Student: The target is a bacterial ribosomal subunit interface protein, with this sequence: MDIRIQSLKFNADQKLIDFIEKKLSKLSRYYDEIQRVEVVLSLLPDHENKNVRIRVDMPGNDLVVERHSIKFEDALVDCADVLKDILVKYKEKRKEI

The starting binder is a nanobody, numbered sequentially along its chain: QVQLQESGGGLVQAGGSLRLSCTTSGRTSSLYSLSWFRQAPGEEREFVGAINLRLGSTYYADSVKGRFTISRDNAKNTFYLQMNSLKTEDTAVYYCAAGKDAYYGLDEGYDYWGQGTQVTVSS

Co-folded model of the target and the binder:
């Protein structure tokens, strides 16, 4: 599983990058056909302005999650929780077919 | 409860344009995304595009990127799908769907669905 991290118009520190990689590396536990995970970090003009957009590439499909918060780490955890729930549902639907 | 209703479907020639509408009503304050899906006869439902209701950002399937545009009119509680440069393979029933989670692309996470509107693109 390949994890790519991009920050728009700012430099993300290594501690944040390591956190993202550690959290998202666990997604393969929920669905083992994930090919790539692309993370885009950005800053919005609002007060809860740390935005995380994640694209999960799978065979024949992709899934995009987007959340924002006061901190990137909190937005990332929110994205990971949503991805877990959706990937589990998607895996179970495919088993019933 | 949220209700969605599509309108604006019809017959159009290839290369033409059509604008679909999705009118929303009910408890919409908890929604995070609104998306368009389509389904041709004998095929699985396909993601077309989405708008994040909190951020206004949009996301489109590669097959429609650059040709389709999602917009909203807050005063009318209405979302639009502007479809340009239409192709015969765009022929399908188009659905709007709304969800409480901020994700796009898969139909499993959408809680509310419209009835669909037919779009037919002739050569």
């Amino acid at each position: 599983m390949d994890i790519r991290i991009q920050s728009l118009k700012f430099n993300a520190d290594q501690k944040l990058i390591d956190f993202i990689e550690k959290k998202l590396s666990k997604l393969s536990r929920y669905y083992d056909e994930i090919q790539r995970v692309e993370v885009v970090l950005s800053l919005l003009p609002d007060h809860e302005n740390k935005n995380v957009r994640i694209r999960v590439d799978m065979p024949g499909n992709d899934l995009v999650v987007e959340r924002h918060s006061i901190k990137f780490e909190d937005a990332l955890v929110d994205c990971a929780d949503v991805l877990k729930d959706i990937l589990v549902k998607y895996k179970e639907k495919r088993k019933e077919i | 409860q949220v209700q969605l209703q599509e309108s604006g479907g019809g017959l159009v020639q290839a290369g033409g344009s059509l604008r679909l509408s999705c009118t929303t009503s009910g408890r919409t304050s908890s929604l995070y995304s609104l998306s368009w899906f389509r389904q041709a006869p004998g095929e699985e439902r396909e993601f077309v595009g989405a708008i994040n209701l909190r951020l206004g950002s949009t996301y489109y399937a590669d097959s429609v990127k650059g040709r389709f545009t999602i917009s909203r009119d807050n005063a009318k509680n209405t979302f639009y799908l502007q479809m340009n440069s239409l192709k015969t393979e765009d022929t399908a029933v188009y659905y709007c769907a709304a969800g409480k989670d901020a994700y796009y692309g898969l139909d499993e996470g959408y809680d509310y669905w419209g009835q669909g509107t037919q779009v037919t693109v002739s050569s």

Where is the site?

Tutor: It spans target strands, chiefly Asn61 to His68, a helical surface from Asp78 to Lys93, and loop residues such as Leu44. All structures and shifts in binding here are computed, and none is confirmed by measurement.

Student: What does Y103M, in CDR3, do to affinity?

Tutor: It raises predicted affinity, so this mutant becomes the parent sequence, the one we build on. The start has no reliable pose, whereas Met103 makes a backbone hydrogen bond with target Val64 and rests against Val65. A flexible side chain may let the backbones pair more easily.

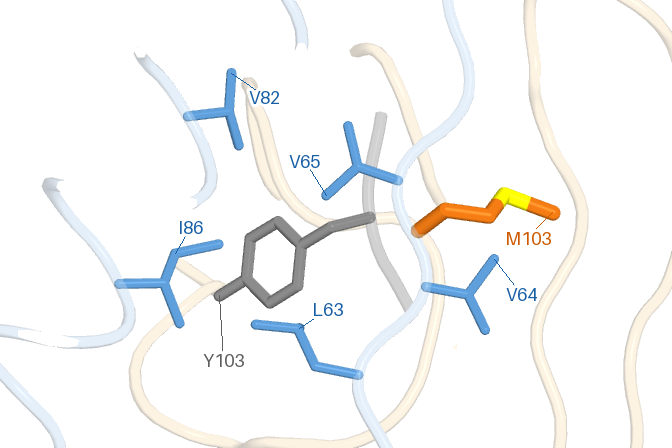
Y103M, with the old side chain gray, the new one orange, and target residues including Val64, Val65 and Ile86 blue. Dashes in these pictures mark polar contacts in a single prediction; the text counts only contacts that most of the models share.

Student: Does Y59K, in CDR2, make the binder stickier?

Tutor: No, far less sticky in the prediction. Tyr59 hydrogen-bonds to target Arg53 and lies against it and Val64, while the mutant has no dependable pose. Lysine probably suffers from losing the ring and bringing positive charge near an arginine.

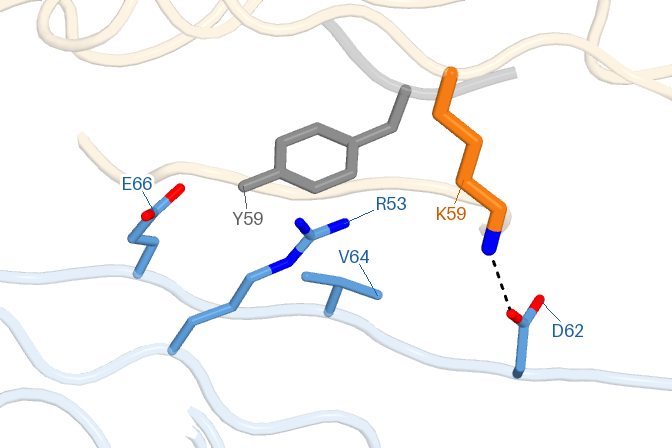
Y59K beside target Arg53 and Val64.

Student: Which binds more tightly, the parent sequence or a mutant with both S57R and L106W?

Tutor: The parent sequence, by a wide predicted margin. Ser57 in CDR2 only grazes target Glu66, but Leu106 in CDR3 nestles among Met58, Asn61, Leu63, Ile86 and Tyr90. The mutant cannot be placed reliably. Tryptophan may overfill that pocket, though the two changes cannot be judged separately.

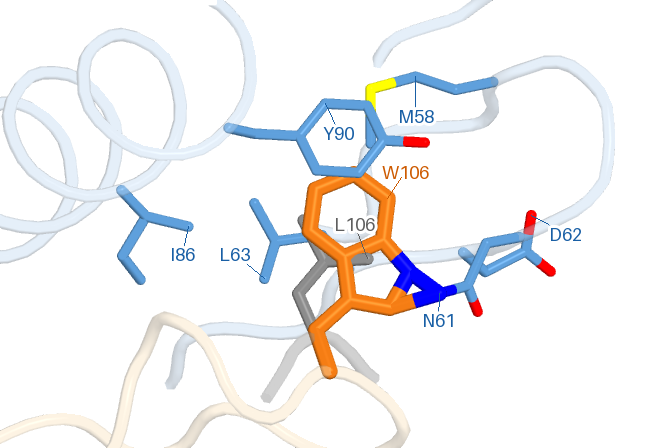
L106W among target Met58, Leu63, Ile86 and Tyr90.

Student: What does E108I, in CDR3, do to affinity?

Tutor: Nothing meaningful is predicted, so the parent sequence stays. Glu108 touches target Lys89 and Tyr90 and forms a salt bridge with Lys93. Isoleucine gives up the bridge, while both it and binder Met103 reach target Ile86. The added packing may offset the lost charge pair.

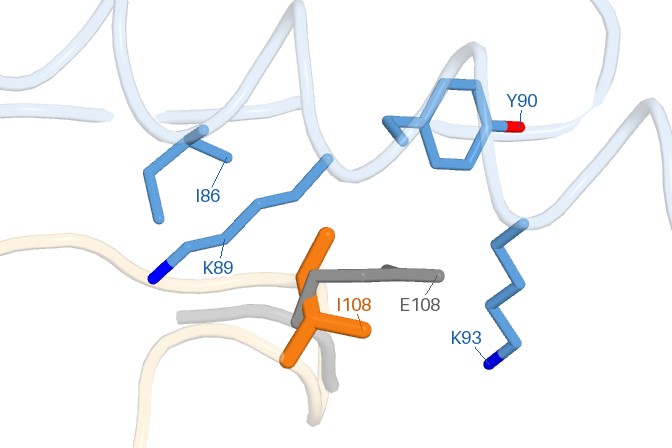
E108I beside target Ile86, Lys89, Tyr90 and Lys93.

Student: How does Y32G, in CDR1, affect binding?

Tutor: It leaves predicted affinity about level and is not kept. Tyr32 leans on target Arg67, whereas glycine makes no lasting contact, and binder Met103 again picks up target Ile86. The ring's contact seems dispensable.

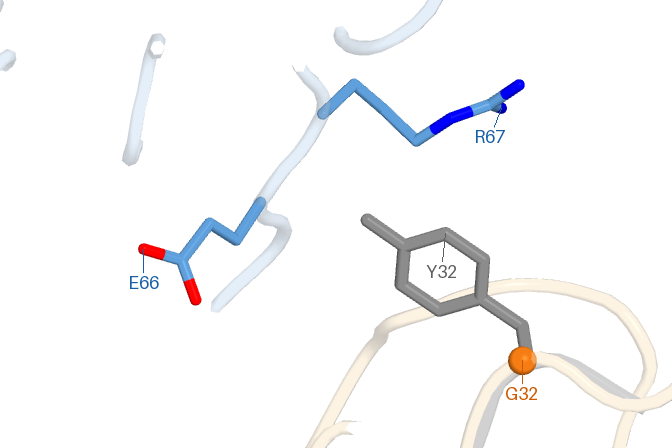
Y32G near target Glu66 and Arg67.

Student: Is the binder stickier with L55N, in CDR2?

Tutor: No, it is modelled as less sticky. Binder Leu55 touches target Leu44, and with asparagine the pose becomes uncertain. A polar amide is presumably a poor partner for that hydrophobic side chain.

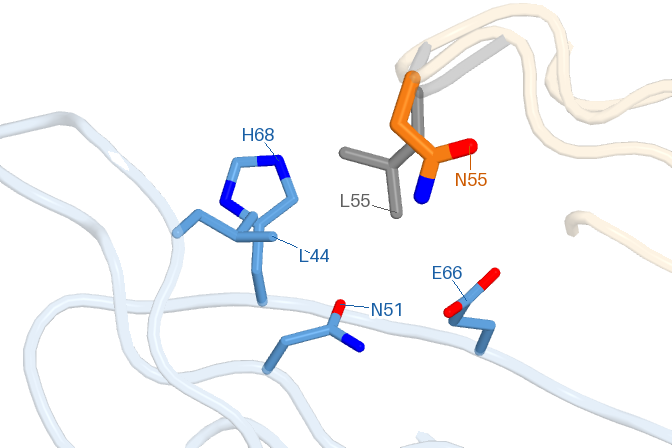
L55N laid onto the earlier design's pose, near target Leu44 and His68.

Student: Compare Y104W, in CDR3, with the parent sequence. Which binds more tightly?

Tutor: Neither; the predictions look equivalent, and tyrosine stays. Both residues lie against target Val64 and share a backbone hydrogen bond with it, so a larger ring appears to fit. Binder Met103 also gains contact with target Ile86.

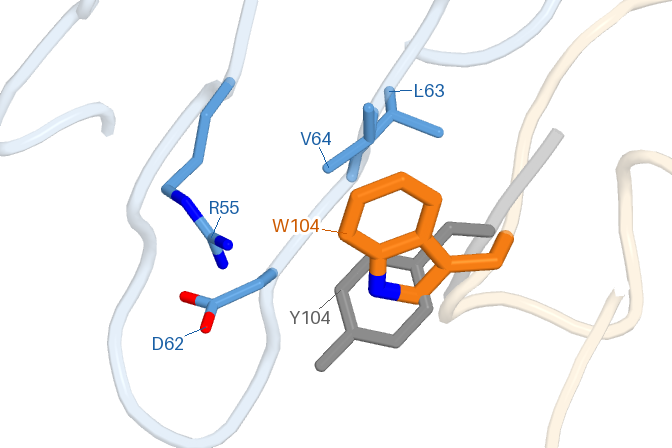
Y104W near target Arg55, Asp62, Leu63 and Val64.

Student: What does Y104L do to affinity?

Tutor: It lowers computed affinity. Tyrosine's pairing with target Val64 gives way to an unsettled pose, which suggests that being hydrophobic is not enough here.

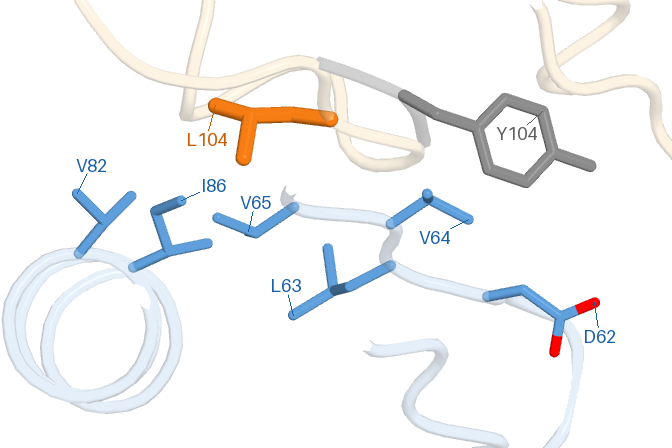
Y104L with target Leu63, Val64 and Val65.

Student: And what is the effect of Y104R?

Tutor: It reduces predicted affinity, with no trustworthy pose to inspect. A flexible, charged side chain may not cover target Val64 as a broad ring does.

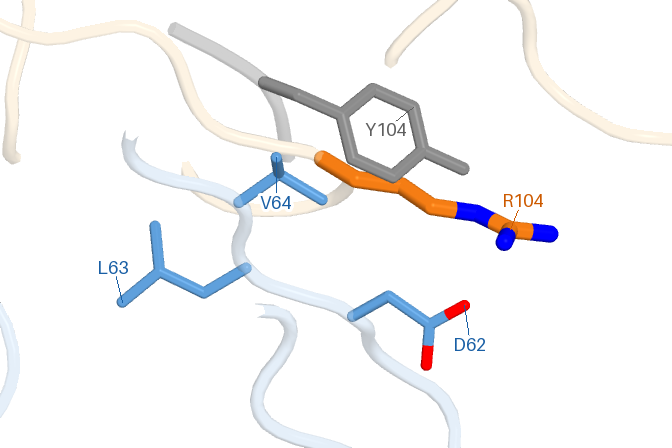
Y104R laid onto the earlier design's pose, beside target Asp62, Leu63 and Val64.

Student: Does E108V make the binder stickier?

Tutor: Yes, it is predicted to be stickier and becomes the parent sequence. Valine loses the salt bridge but sits against target Lys89, Tyr90 and Lys93, plausibly using the lysines' hydrocarbon stems. Binder Met103 gains target Ile86, but it does so with E108I too. The contacts do not clearly explain why valine helps and isoleucine does not.

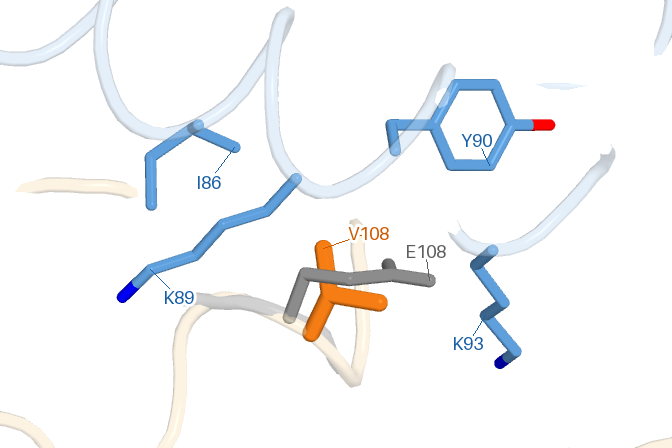
E108V beside target Ile86, Lys89, Tyr90 and Lys93.

Student: Which holds the target more tightly, A102M in CDR3 or this parent sequence?

Tutor: The parent sequence, by prediction. Ala102 pairs its backbone with target Glu66 and touches Arg67. Methionine keeps both contacts, adding packing against Glu66 and a backbone hydrogen bond to Arg67, while binder Tyr32 loses Arg67. Since that contact seems dispensable, the decline has no clear explanation.

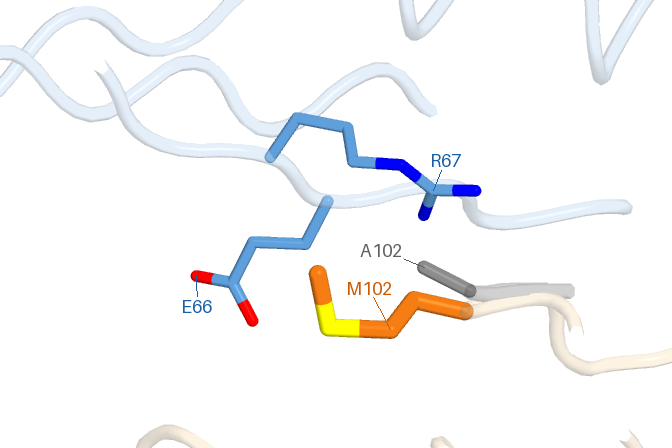
A102M beside target Glu66 and Arg67.

Student: What do G99A and D101F, both in CDR3, do to affinity together?

Tutor: They raise predicted affinity greatly, and both enter the parent sequence. Position 99 has no steady target contact either way. Asp101 touches only target Val82, whereas Phe101 reaches Val65, Arg67, Asp78, Cys79 and Val82, bridging strand and helix. Binder Leu55 and Ser57 lose contact with target Glu66, and Met103 with target Leu63. Filling the groove probably outweighs those losses, though Ala99 could contribute by shaping the loop.

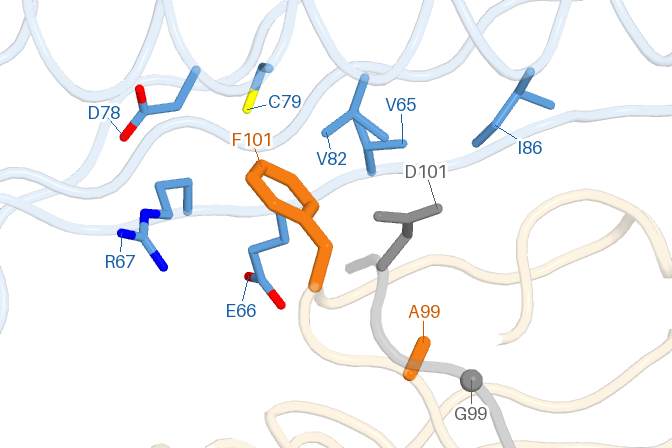
D101F and G99A, with target Val65, Arg67, Asp78, Cys79 and Val82.

Student: How does F101V with A102W affect binding?

Tutor: It sharply reduces predicted affinity. Val101 touches target Leu63, Val65 and Ile86, keeping only Val65 of the ring's partners, and position 102 pairs with Val64 instead of Glu66. Binder Asn52 loses its hydrogen bond to target Glu66, and Leu55 leaves target Leu44. The loop seems to slip along the strand, and either change could be responsible.

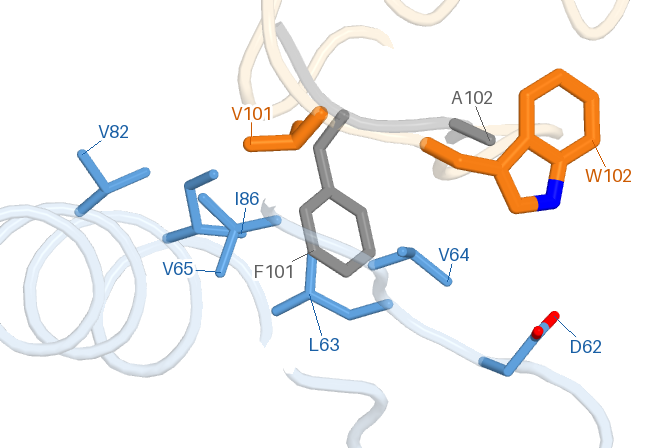
F101V and A102W, with the old binder laid onto the new pose, near target Leu63, Val64, Val65 and Ile86.

Student: Does Y104F make the binder stickier?

Tutor: No, it is expected to be less sticky. Phenylalanine keeps the packing and backbone bond with target Val64, but lacks the hydrogen bond that Tyr104 makes to Glu66 in this parent sequence. Given the earlier tolerance for tryptophan, the position may prefer an aromatic ring with a polar group.

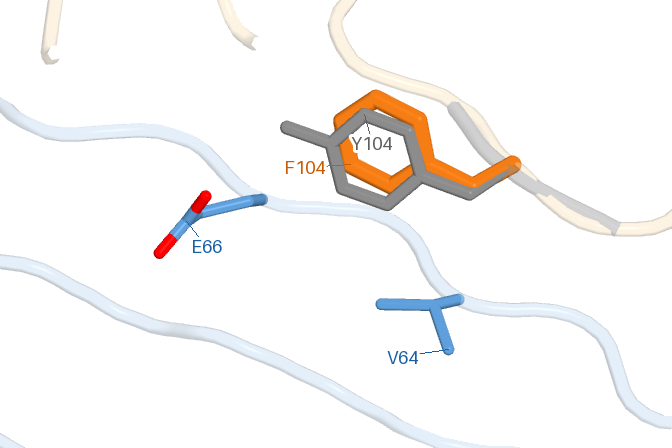
Y104F beside target Val64 and Glu66.

Student: Between F101L and the parent sequence, which binds more tightly?

Tutor: The parent sequence is predicted to, by far. Leucine retains only target Val82 of the ring's partners. Ala99 is still present, so this isolates the importance of Phe101, whose ring probably spans a groove that leucine cannot.

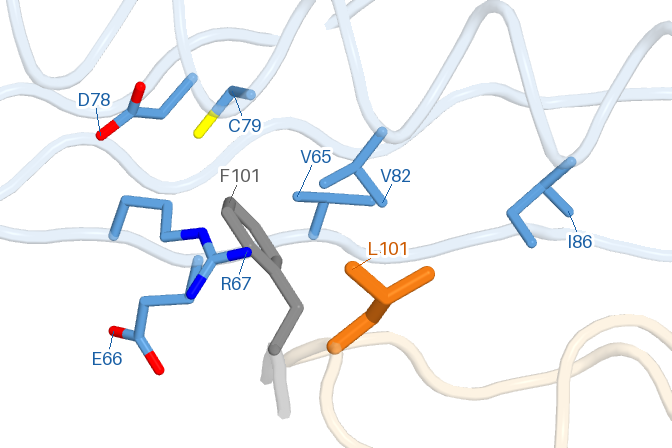
F101L among target Val65, Arg67, Asp78, Cys79 and Val82.

Student: What does A102M do to affinity in the present parent sequence?

Tutor: It raises predicted affinity and is kept. Like alanine, methionine touches target Glu66 and pairs with its backbone. Binder Leu55 gains target His68, while Tyr32 again loses target Arg67. The same change does harm without Ala99 and Phe101, so those may seat the loop differently, though the contacts do not settle the reason.

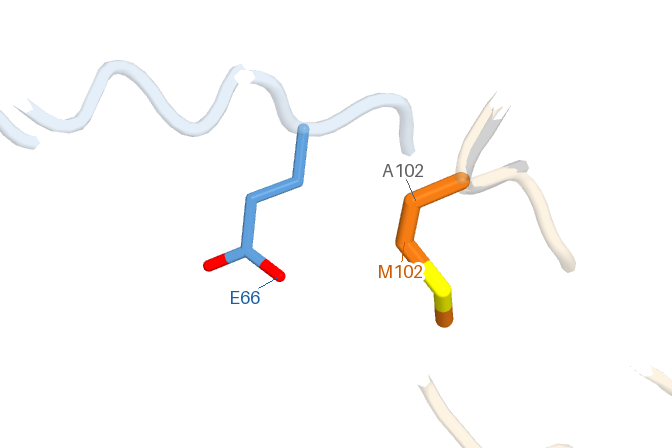
A102M beside target Glu66.

Student: Which design is best overall?

Tutor: The one carrying G99A, D101F, A102M, Y103M and E108V. It has a confidently modelled interface and is predicted to bind far better than the start.

Its sequence is: QVQLQESGGGLVQAGGSLRLSCTTSGRTSSLYSLSWFRQAPGEEREFVGAINLRLGSTYYADSVKGRFTISRDNAKNTFYLQMNSLKTEDTAVYYCAAAKFMMYGLDVGYDYWGQGTQVTVSS

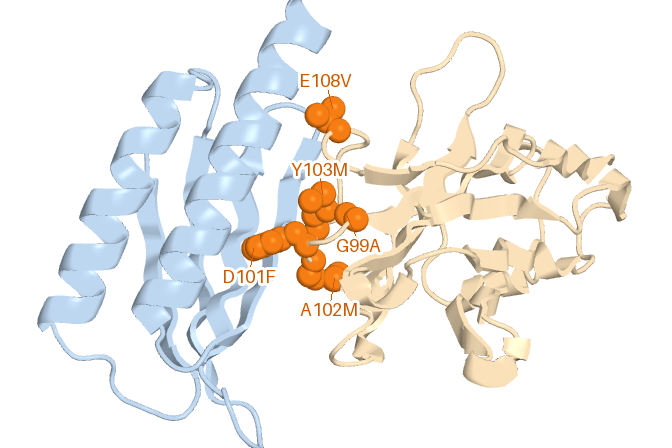
The final complex, with the target pale blue, the binder pale orange, and side chains that differ from the start as orange spheres.

Student: What does this target want from a binder?

Tutor: The predictions favor a CDR3 that pairs with the target strand, binder 102 with Glu66 and 104 with Val64, while laying hydrophobic side chains between strand and helix. That means phenylalanine at 101, methionine at 103 against target Ile86, leucine in the pocket at 106, and valine at 108 on the helix. Position 104 suits tyrosine, or perhaps tryptophan, and methionine at 102 helps only in the background with Ala99 and Phe101.

Around that core, the favored design sets binder Tyr59 against target Arg53 and Leu55 against target Leu44 and His68. Binder Asn52 and Tyr32 hydrogen-bond to target Glu66 and His68 respectively, and Asp107 forms a salt bridge with target Lys93.

The predictions argue against smaller aliphatic residues at 101, leucine, arginine or phenylalanine at 104, lysine at 59, asparagine at 55, and S57R combined with L106W. They also favor revisiting a rejected change once its neighbors are different.